Antibody Fv design against GlmS from Sulfurisphaera tokodaii

The target is glutamine--fructose-6-phosphate aminotransferase (GlmS) from Sulfurisphaera tokodaii.

Target sequence: VIEEIKNAERVIVIGAGTSYHAGLYFSIELNRLGINSLPVIASEYYNVRSKKGDLVFAISQSGETIDVLQGIRMMRNSGAKIISLTNVIESAIARESDYKIYMRAGPEIGVAATKTFTTQLASILFILSVLKKENLKKMEK

Starting antibody Fv, numbered sequentially along each chain: VH: EVQLVQSGAEVKKPGATVKISCKVSGGTFSSYTIHWVQQAPGKGLEWMGRINPSGGSTYYNQKFKDKATITADKSTDTAYMELSSLRSEDTAVYFCARGTYSGWSAPDYFDYWGQGTLVTVSS VL: DIQMTQSPSSVSASVGDRVTITCKASQGIDSYVAWYQQKPGKAPKLLIYAADSLQSGVPSRFSGSGSGTDFTLTISSLQPEDFATYYCQQYDSYTFGGGTKVEIK

Modelled complex:
């Protein structure tokens, strides 16, 4: 997954509702790291023309968000690769993705909606931490 | 397991109307656009138009916009194409085909096809 | 309208031969190209999408290449079941090439 992000010509981050906001944060941080990124509101997926070399990062807790599913289907038609961030093994979005990241919630207590956003952010922060570590290795050369 | 099954062959006189059906099974009907493609005898394929079954919105090849009317019935998972004012040059096999998502924007290709419906127009 | 000029119109070949079919788009279409195989009396079958992506269940002897305006379908070692007509399609606005009939020598 990290290798795919580093090699992508552009990382398109698609999500609905709170997942969009988690994706927006991820996209901003990717751009700060020098990785070209575009955040997309899932219901507006049709405004984006994907291309071969794009990597689509699809955020959906359930893996069944219809606008996200339709968006990744359209974007795959360009040859873009799909990474899913979901909490449901064998969900529709996960099954239709080339690479799958499953969210692991912390303690199993708390309100589902709040826990969903926190879990998404935790997964994103972990990915960012690995990318930052790789960037520091390049500088030491 | 996705199948598209079309209505049978038709023989019509010039000026008549024909309505071809395309029943979709083995998938979620409203999640995928349905397209129609003409193949005249001994000729290639020509895209005619599409429908988004969810809202019923259509988009036509300009060549066929005054010839073809595409509709869908979500209650029966069936798309239809009506050809009006038939002429001998409308003699062809007509295919329905399924896109990969439900939307009005290209790009899309067709992963499943119906068996085709021969329409013969002769006086 | 985007025209797709497909060549050759026919190919006479033997089992085991390498067959190359080309399509040229009248304007840039990125990688929005599909390739279909059609046997007589049958519906087309999807082989390739996104110019070079192999559809599930399609033998690996089929490959696609190209971007922009020039696209190629290659059959690396022709098999008896590969004798058919092949069509390219641009799916930015849905135009098919004229077809290439692959025949036994």
């Amino acid at each position: 997954v990290i290798e795919e992000i580093k090699n992508a010509e552009r990382v398109i981050v698609i999500g609905a509702g709170t997942s969009y906001h988690a994706g927006l944060y991820f996209s901003i941080e990717l751009n700060r790291l020098g990785i070209n990124s575009l955040p997309v509101i899932a219901s507006e997926y049709y405004n984006v023309r994907s291309k071969k070399g794009d990597l689509v990062f699809a955020i959906s807790q359930s893996g069944e968000t219809i606008d996200v599913l339709q968006g990744i289907r359209m974007m795959r038609n360009s040859g873009a690769k799909i990474i899913s961030l979901t909490n449901v093994i064998e969900s529709a979005i996960a099954r239709e993705s080339d690479y799958k990241i499953y969210m692991r919630a912390g303690p199993e207590i708390g309100v589902a909606a709040t826990k969903t956003f926190t879990t998404q952010l935790a997964s994103i922060l972990f990915i960012l931490s690995v990318l930052k570590k790789e960037n520091l290795k390049k500088m030491e050369k | 397991e996705v199948q598209l099954v079309q209505s049978g062959a038709e023989v019509k006189k010039p000026g008549a109307t024909v309505k071809i059906s395309c029943k979709v099974s083995g998938g979620t009907f409203s999640s995928y656009t349905i397209h129609w493609v003409q193949q005249a005898p001994g000729k290639g394929l020509e895209w005619m138009g599409r429908i988004n079954p969810s809202g019923g919105s259509t988009y036509y090849n300009q060549k066929f916009k005054d010839k073809a009317t595409i509709t869908a019935d979500k209650s029966t998972d069936t798309a239809y194409m009506e050809l009006s004012s038939l002429r001998s040059e409308d003699t062809a096999v007509y295919f329905c085909a399924r896109g990969t998502y439900s939307g009005w924007s290209a790009p899309d290709y067709f992963d499943y096809w119906g068996q085709g419906t021969l329409v013969t127009v002769s006086s | 309208d985007i025209q797709m000029t497909q060549s050759p119109s026919s190919v006479s070949a033997s089992v085991g031969d390498r067959v190359t079919i080309t399509c040229k788009a009248s304007q840039g279409i990125d990688s929005y190209v599909a390739w279909y195989q059609q046997k007589p009396g049958k519906a087309p079958k999807l082989l390739i999408y996104a110019a070079d992506s192999l559809q599930s269940g399609v033998p690996s002897r089929f490959s696609g290449s190209g971007s922009g305006t020039d696209f190629t379908l290659t059959i690396s070692s022709l098999q008896p079941e590969d004798f058919a007509t092949y069509y390219c399609q641009q799916y930015d606005s849905y135009t098919f090439g004229g077809g290439t009939k692959v025949e036994i020598k």

Every structure and outcome here is a computed prediction, plausible but not confirmed by measurement.

Mutant 1. We begin with three heavy-chain mutations: Thr33→Ala, Ser105→Thr and Tyr109→Trp. Thr33 has no stable contact with the target, Ser105 grazes target Tyr46, and Tyr109 rests against target Asn77. By the score, this mutant is far inferior to the starting design, which we keep. The antibody can no longer be placed reliably on the target. The larger tryptophan ring may not fit beside Asn77, but this mutant alone cannot tell us which mutation is responsible.

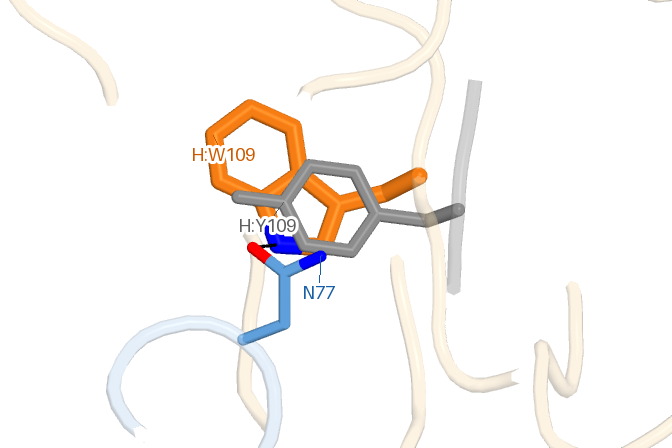
Heavy-chain Tyr109→Trp beside target Asn77, with the old side chain in gray, the new one in orange and the target in blue. Throughout, dashed lines are the polar contacts of just the one model drawn; the description keeps to bonds found in a majority of the models.

Mutant 2. Heavy-chain Thr33→Ala and Ser105→Thr now come with heavy-chain Ser102→Thr. Ser102, in CDR-H3, hydrogen-bonds through its backbone to target Tyr45 and Gln70. The result is slightly superior by the score, and all three mutations carry forward. Thr102 loses the bond to Tyr45, keeps the one to Gln70 and adds a side-chain bond to that glutamine; Ala33 and Thr105 make no lasting contact. Since those two are tolerated here, Tyr109→Trp becomes the likeliest cause of the previous setback.

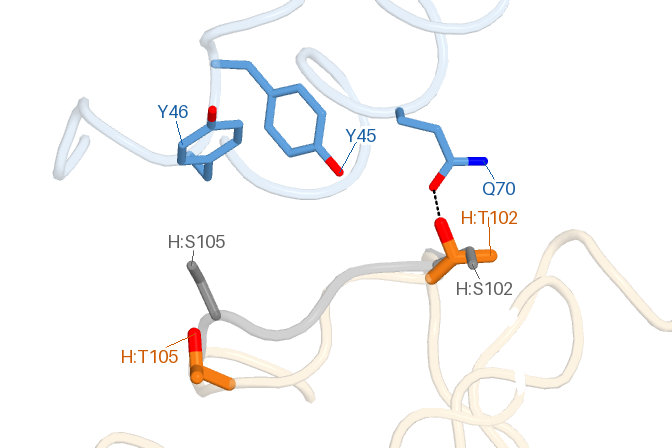
Heavy-chain Ser102→Thr and Ser105→Thr, with target Tyr45, Tyr46 and Gln70.

Mutant 3. Next we pair heavy-chain Pro107→Phe with light-chain Tyr32→Thr. The proline lies against target Met74 and makes a backbone hydrogen bond to Asn77. The tyrosine covers target Arg49, Asn77 and Ser78 and bonds to the backbone of Ser50. This pair is inferior by the score to the best design so far and is dropped. Phe107 retains the proline's contacts and reaches Arg49, but Thr32 touches only Ser78. Some contacts appear elsewhere, while others go, including those between heavy-chain Tyr32 and target Arg73. A small threonine probably cannot replace a broad ring and its distant hydroxyl, though the phenylalanine may share the blame.

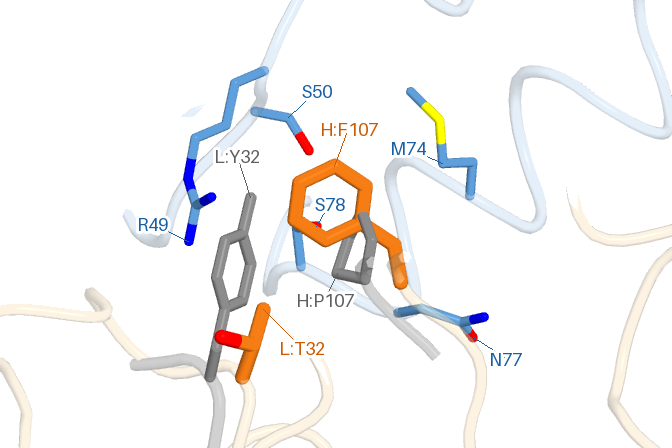
Light-chain Tyr32→Thr and heavy-chain Pro107→Phe, with target Arg49, Ser50, Met74, Asn77 and Ser78.

Mutant 4. Consider heavy-chain Ser57→Tyr and Thr102→Ser. Ser57, in CDR-H2, does not engage the target, while Thr102 holds target Gln70 by both backbone and side chain. The score is about the same, so neither mutation is kept. Tyr57 finds no partner, and Ser102 retains only the backbone bond. That suggests the threonine's extra hydrogen bond is worth little.

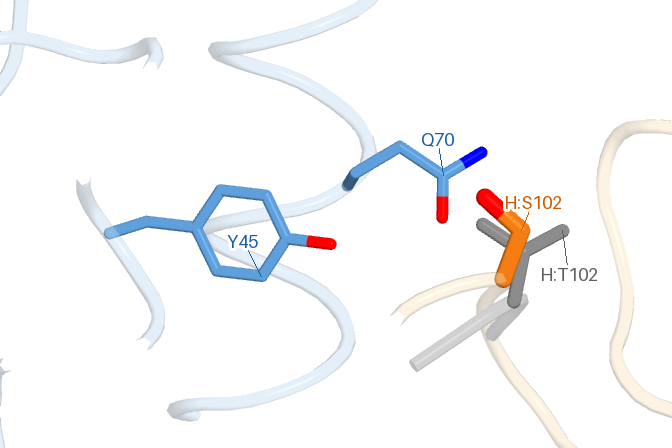
Heavy-chain Thr102→Ser, with target Tyr45 and Gln70.

Mutant 5. Two tyrosines enter CDR-H3 through heavy-chain Gly103→Tyr and Asp108→Tyr. The glycine has no persistent contact, and the aspartate only brushes target Asn77. The mutant proves far inferior by the score and is discarded. Its placement is too uncertain for us to read new contacts. Glycine permits backbone shapes that other residues resist, so losing it may distort the loop; either bulky ring could also crowd the interface.

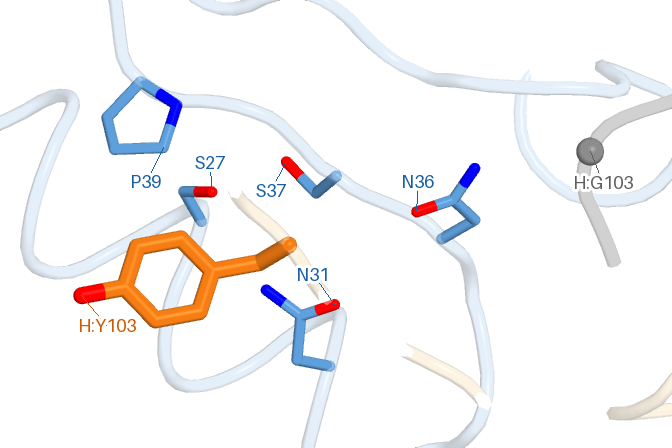
Heavy-chain Gly103→Tyr, with the previous antibody overlaid on the new pose and target Ser27, Asn31, Asn36, Ser37 and Pro39 drawn.

Mutant 6. Heavy-chain Thr102→Ser returns, this time with light-chain Asp30→Glu. Thr102 hydrogen-bonds to target Gln70, and Asp30 forms a salt bridge with target Arg49. By the score this combination is superior, and it becomes the best design so far. Glu30 preserves the salt bridge, Ser102 keeps the backbone bond to Gln70, and heavy-chain Gly103 gains a backbone bond to target Tyr45. The longer acid or a small adjustment of CDR-H3 could be helping, but we cannot separate them.

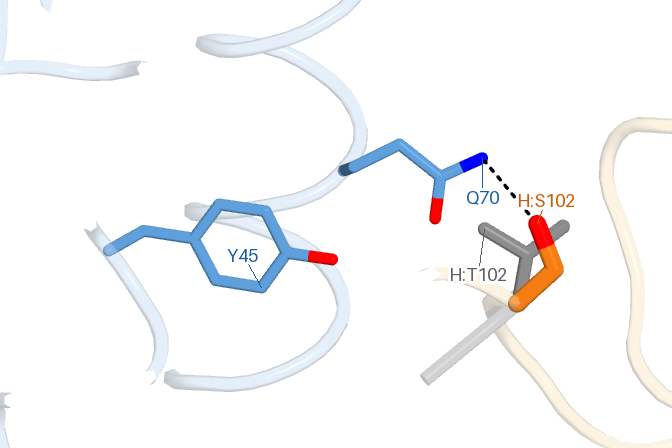
Heavy-chain Thr102→Ser, seen with target Tyr45 and Gln70.

Mutant 7. Here we have heavy-chain Thr105→Val and light-chain Glu30→Asp. Thr105 has no regular partner on the target, and Glu30 pairs with target Arg49. The score hardly moves, and the best design so far stands. Val105 also makes no lasting contact, and Asp30 still bridges to Arg49. The length of this acidic side chain therefore seems to matter little, which cautions us against crediting glutamate for the previous gain.

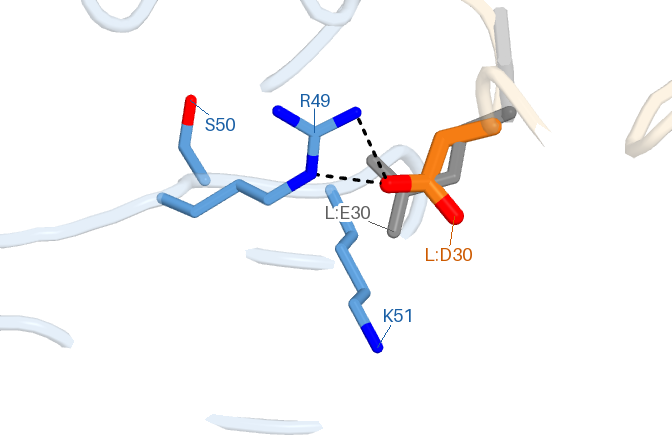
Light-chain Glu30→Asp, with target Arg49, Ser50 and Lys51.

Mutant 8. Now take heavy-chain Tyr101→Met and Pro107→Val with light-chain Ala50→Thr. Tyr101 sits against target Tyr45, Arg73 and Met74, and Pro107 contacts target Met74 and Asn77. Ala50 touches target Ser78 and makes a backbone bond to Lys52. We get a design far inferior by the score and leave it behind. No dependable arrangement of the complex emerges. Losing the aromatic ring, freeing a backbone that proline restrained, or crowding Ser78 with a branched side chain could each explain the result.

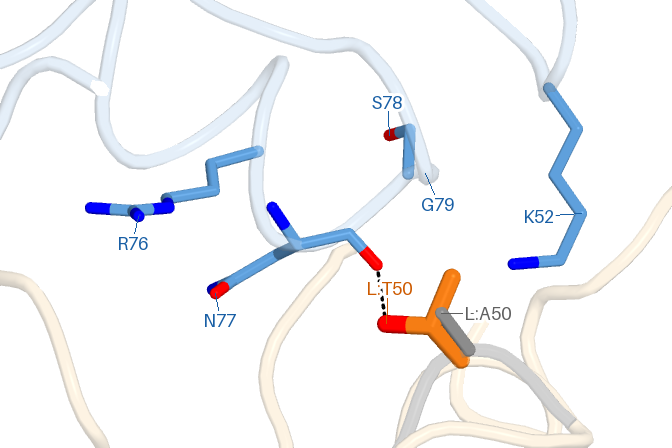
Light-chain Ala50→Thr, with target Lys52, Arg76, Asn77, Ser78 and Gly79.

Mutant 9. This one combines heavy-chain Trp104→Tyr with light-chain Gly28→Ser, Glu30→Asp and Ser93→Asp. Trp104 leans on target Tyr46 and Glu30 pairs with target Arg49; Gly28 and Ser93 have no stable contacts. It is superior by the score, and all four mutations carry forward. Tyr104 still meets Tyr46, Asp30 keeps the salt bridge, and heavy-chain Gly103 gains a backbone bond to target Gln70. Ser28 and Asp93 do not engage the target directly. The smaller ring may let the loop settle, or the added negative charge may suit a site bearing several arginines and lysines, but no single mutation can claim the gain.

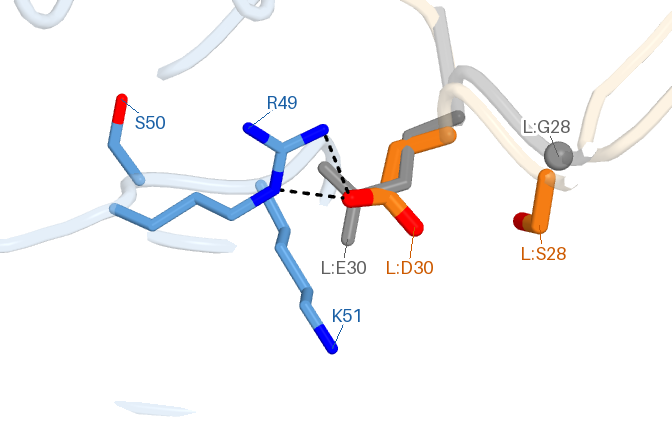
Light-chain Glu30→Asp and Gly28→Ser, with target Arg49, Ser50 and Lys51.

Mutant 10. Light-chain Val33→Leu enlarges a CDR-L1 residue that has no consistent target contact. The mutant is roughly level by the score and is not adopted. Leu33 finds no partner either. Light-chain Ser31 now touches target Lys52, while heavy-chain Gly103 loses its bond to target Gln70; these shifts may cancel, or both may be minor.

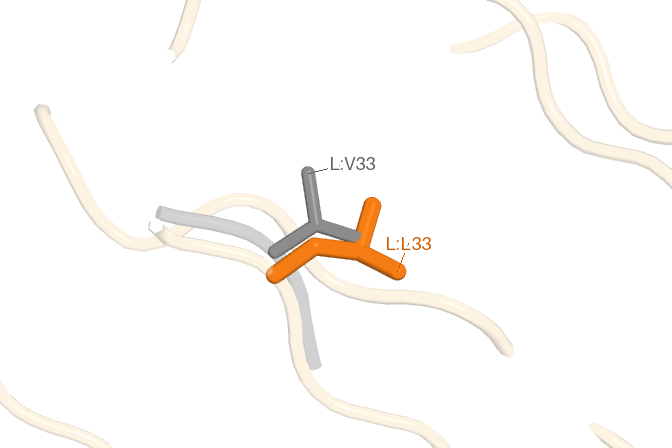
Light-chain Val33→Leu, with no target residue near enough to draw.

Mutant 11. Two tyrosines change, through heavy-chain Tyr104→Phe and light-chain Tyr91→Ala. Tyr104 rests on target Tyr46, while Tyr91 lies against target Asn77 and hydrogen-bonds to its backbone. By the score the outcome is far inferior, so both tyrosines stay. Neither replacement holds a contact. Heavy-chain Ser31, Ser102 and Gly103 all lose their backbone bonds to target Gln70, although Ser102 gains a side-chain bond there and heavy-chain Pro107 presses against target Asn77 and Ser78. Removing the ring and hydroxyl of Tyr91 is the more drastic change and plausibly shifts the whole interface, but the hydroxyl of Tyr104 may also matter.

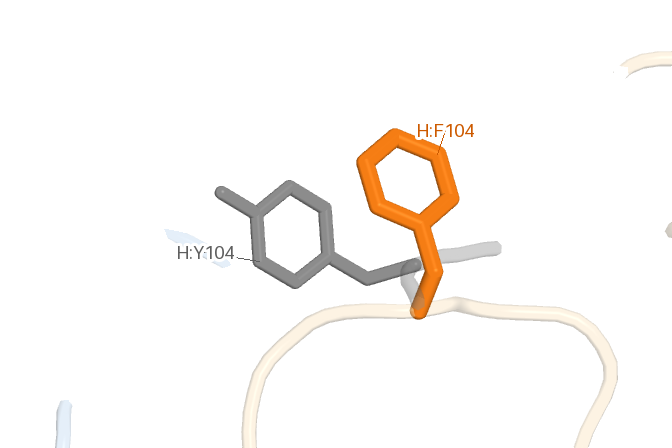
Heavy-chain Tyr104→Phe, with the previous antibody overlaid on the new pose and no target residue near enough to draw.

Mutant 12. We turn to heavy-chain Ala106→Ser and light-chain Ser28→Gly. Ala106 just grazes target Met74, and Ser28 has no firm contact. The score shows essentially no difference, and the best design so far remains. Ser106 grazes Met74 as before, and light-chain Tyr32 slips away from target Asn77. Both mutated positions appear tolerant of these small substitutions, which suggests that Ser28 is not central to the gain in mutant 9.

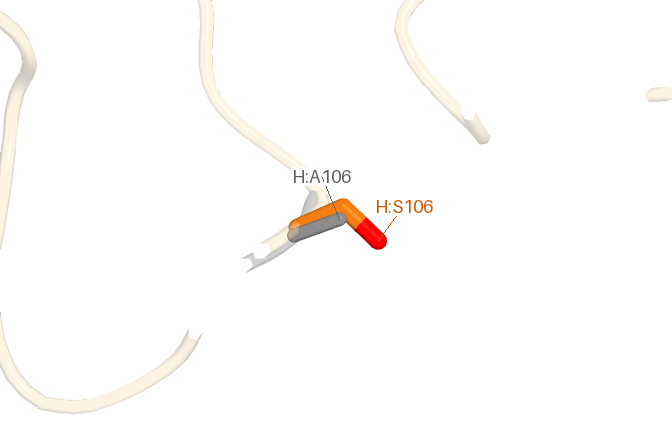
Heavy-chain Ala106→Ser, with no target residue within drawing range.

Mutant 13. Heavy-chain Tyr59→Ser removes a CDR-H2 ring that has no steady partner on the target. The two designs are comparable by the score, so we keep the tyrosine. Ser59 is likewise unengaged. Heavy-chain Ser102 gains a bond to target Gln70, while heavy-chain Tyr101 loses contact with target Arg73 and light-chain Ala50 with target Ser78. The ring at position 59 seems to contribute little.

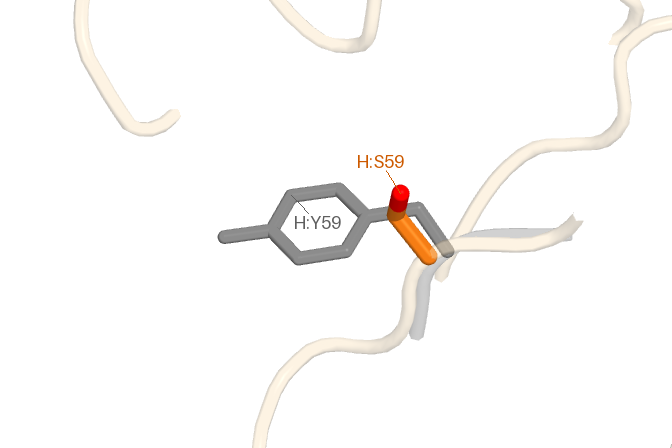
Heavy-chain Tyr59→Ser, with no target residue close enough to show.

Mutant 14. Heavy-chain Tyr59→Ser is now joined by light-chain Lys24→Gln; neither original residue engages the target. Again the score is practically unchanged, and neither mutation is retained. The new side chains make no lasting contacts, and the gain at heavy-chain Ser102 and loss at light-chain Ala50 recur. Both mutated positions probably lie too far from the target to matter much.

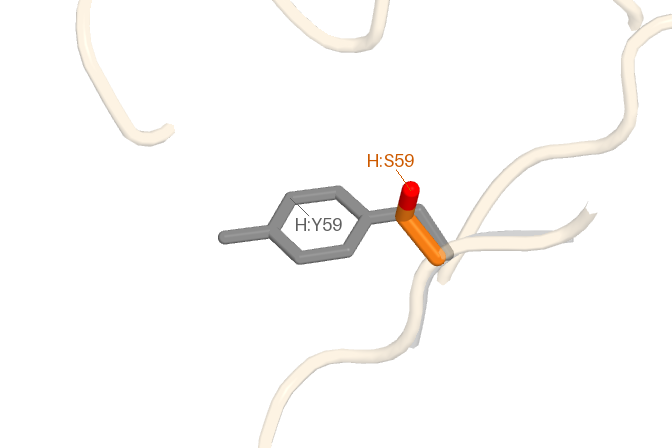
Heavy-chain Tyr59→Ser in the double mutant, with no target residue close enough to show.

The best design overall is mutant 9: VH: EVQLVQSGAEVKKPGATVKISCKVSGGTFSSYAIHWVQQAPGKGLEWMGRINPSGGSTYYNQKFKDKATITADKSTDTAYMELSSLRSEDTAVYFCARGTYSGYTAPDYFDYWGQGTLVTVSS VL: DIQMTQSPSSVSASVGDRVTITCKASQSIDSYVAWYQQKPGKAPKLLIYAADSLQSGVPSRFSGSGSGTDFTLTISSLQPEDFATYYCQQYDDYTFGGGTKVEIK

It differs from the start by heavy-chain Thr33→Ala, Trp104→Tyr and Ser105→Thr, and light-chain Gly28→Ser and Ser93→Asp. It is far superior to the starting design by the score, and its predicted interface is moderately confident. Among the changed residues only Tyr104 consistently touches the target, so direct contacts do not fully explain the improvement.

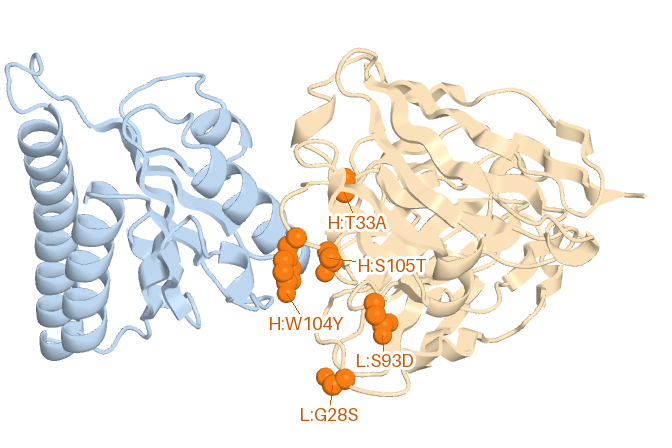
The whole final complex, with the target in pale blue, the antibody in pale orange and the side chains that differ from the start as orange spheres.

So what does this target want from a binder? The predictions favor aromatic rings spread over its helical surface: heavy-chain Tyr101 against target Tyr45, Arg73 and Met74, heavy-chain Tyr32 at Arg73, and tyrosine or tryptophan at heavy-chain 104 against Tyr46. Target Asn77 is a hub, surrounded by heavy-chain Tyr109 and light-chain Tyr32 and Tyr91, and hydrogen-bonded by heavy-chain Thr100 and the backbone of Pro107.

The favored designs also meet positive charges with acids. Light-chain Asp92 and either aspartate or glutamate at light-chain 30 pair with target Arg49, and light-chain Asp52 pairs with target Lys52. Small residues, heavy-chain Ser31, Ser102 and Gly103, offer their backbones to target Gln70.

What to avoid is inferred from combined mutations. The predictions disfavor designs that shrink light-chain Tyr32 or Tyr91, replace heavy-chain Tyr101 or Pro107, or add bulk at heavy-chain 103, 108 or 109 or light-chain 50. They favor keeping that core intact and making modest changes around it.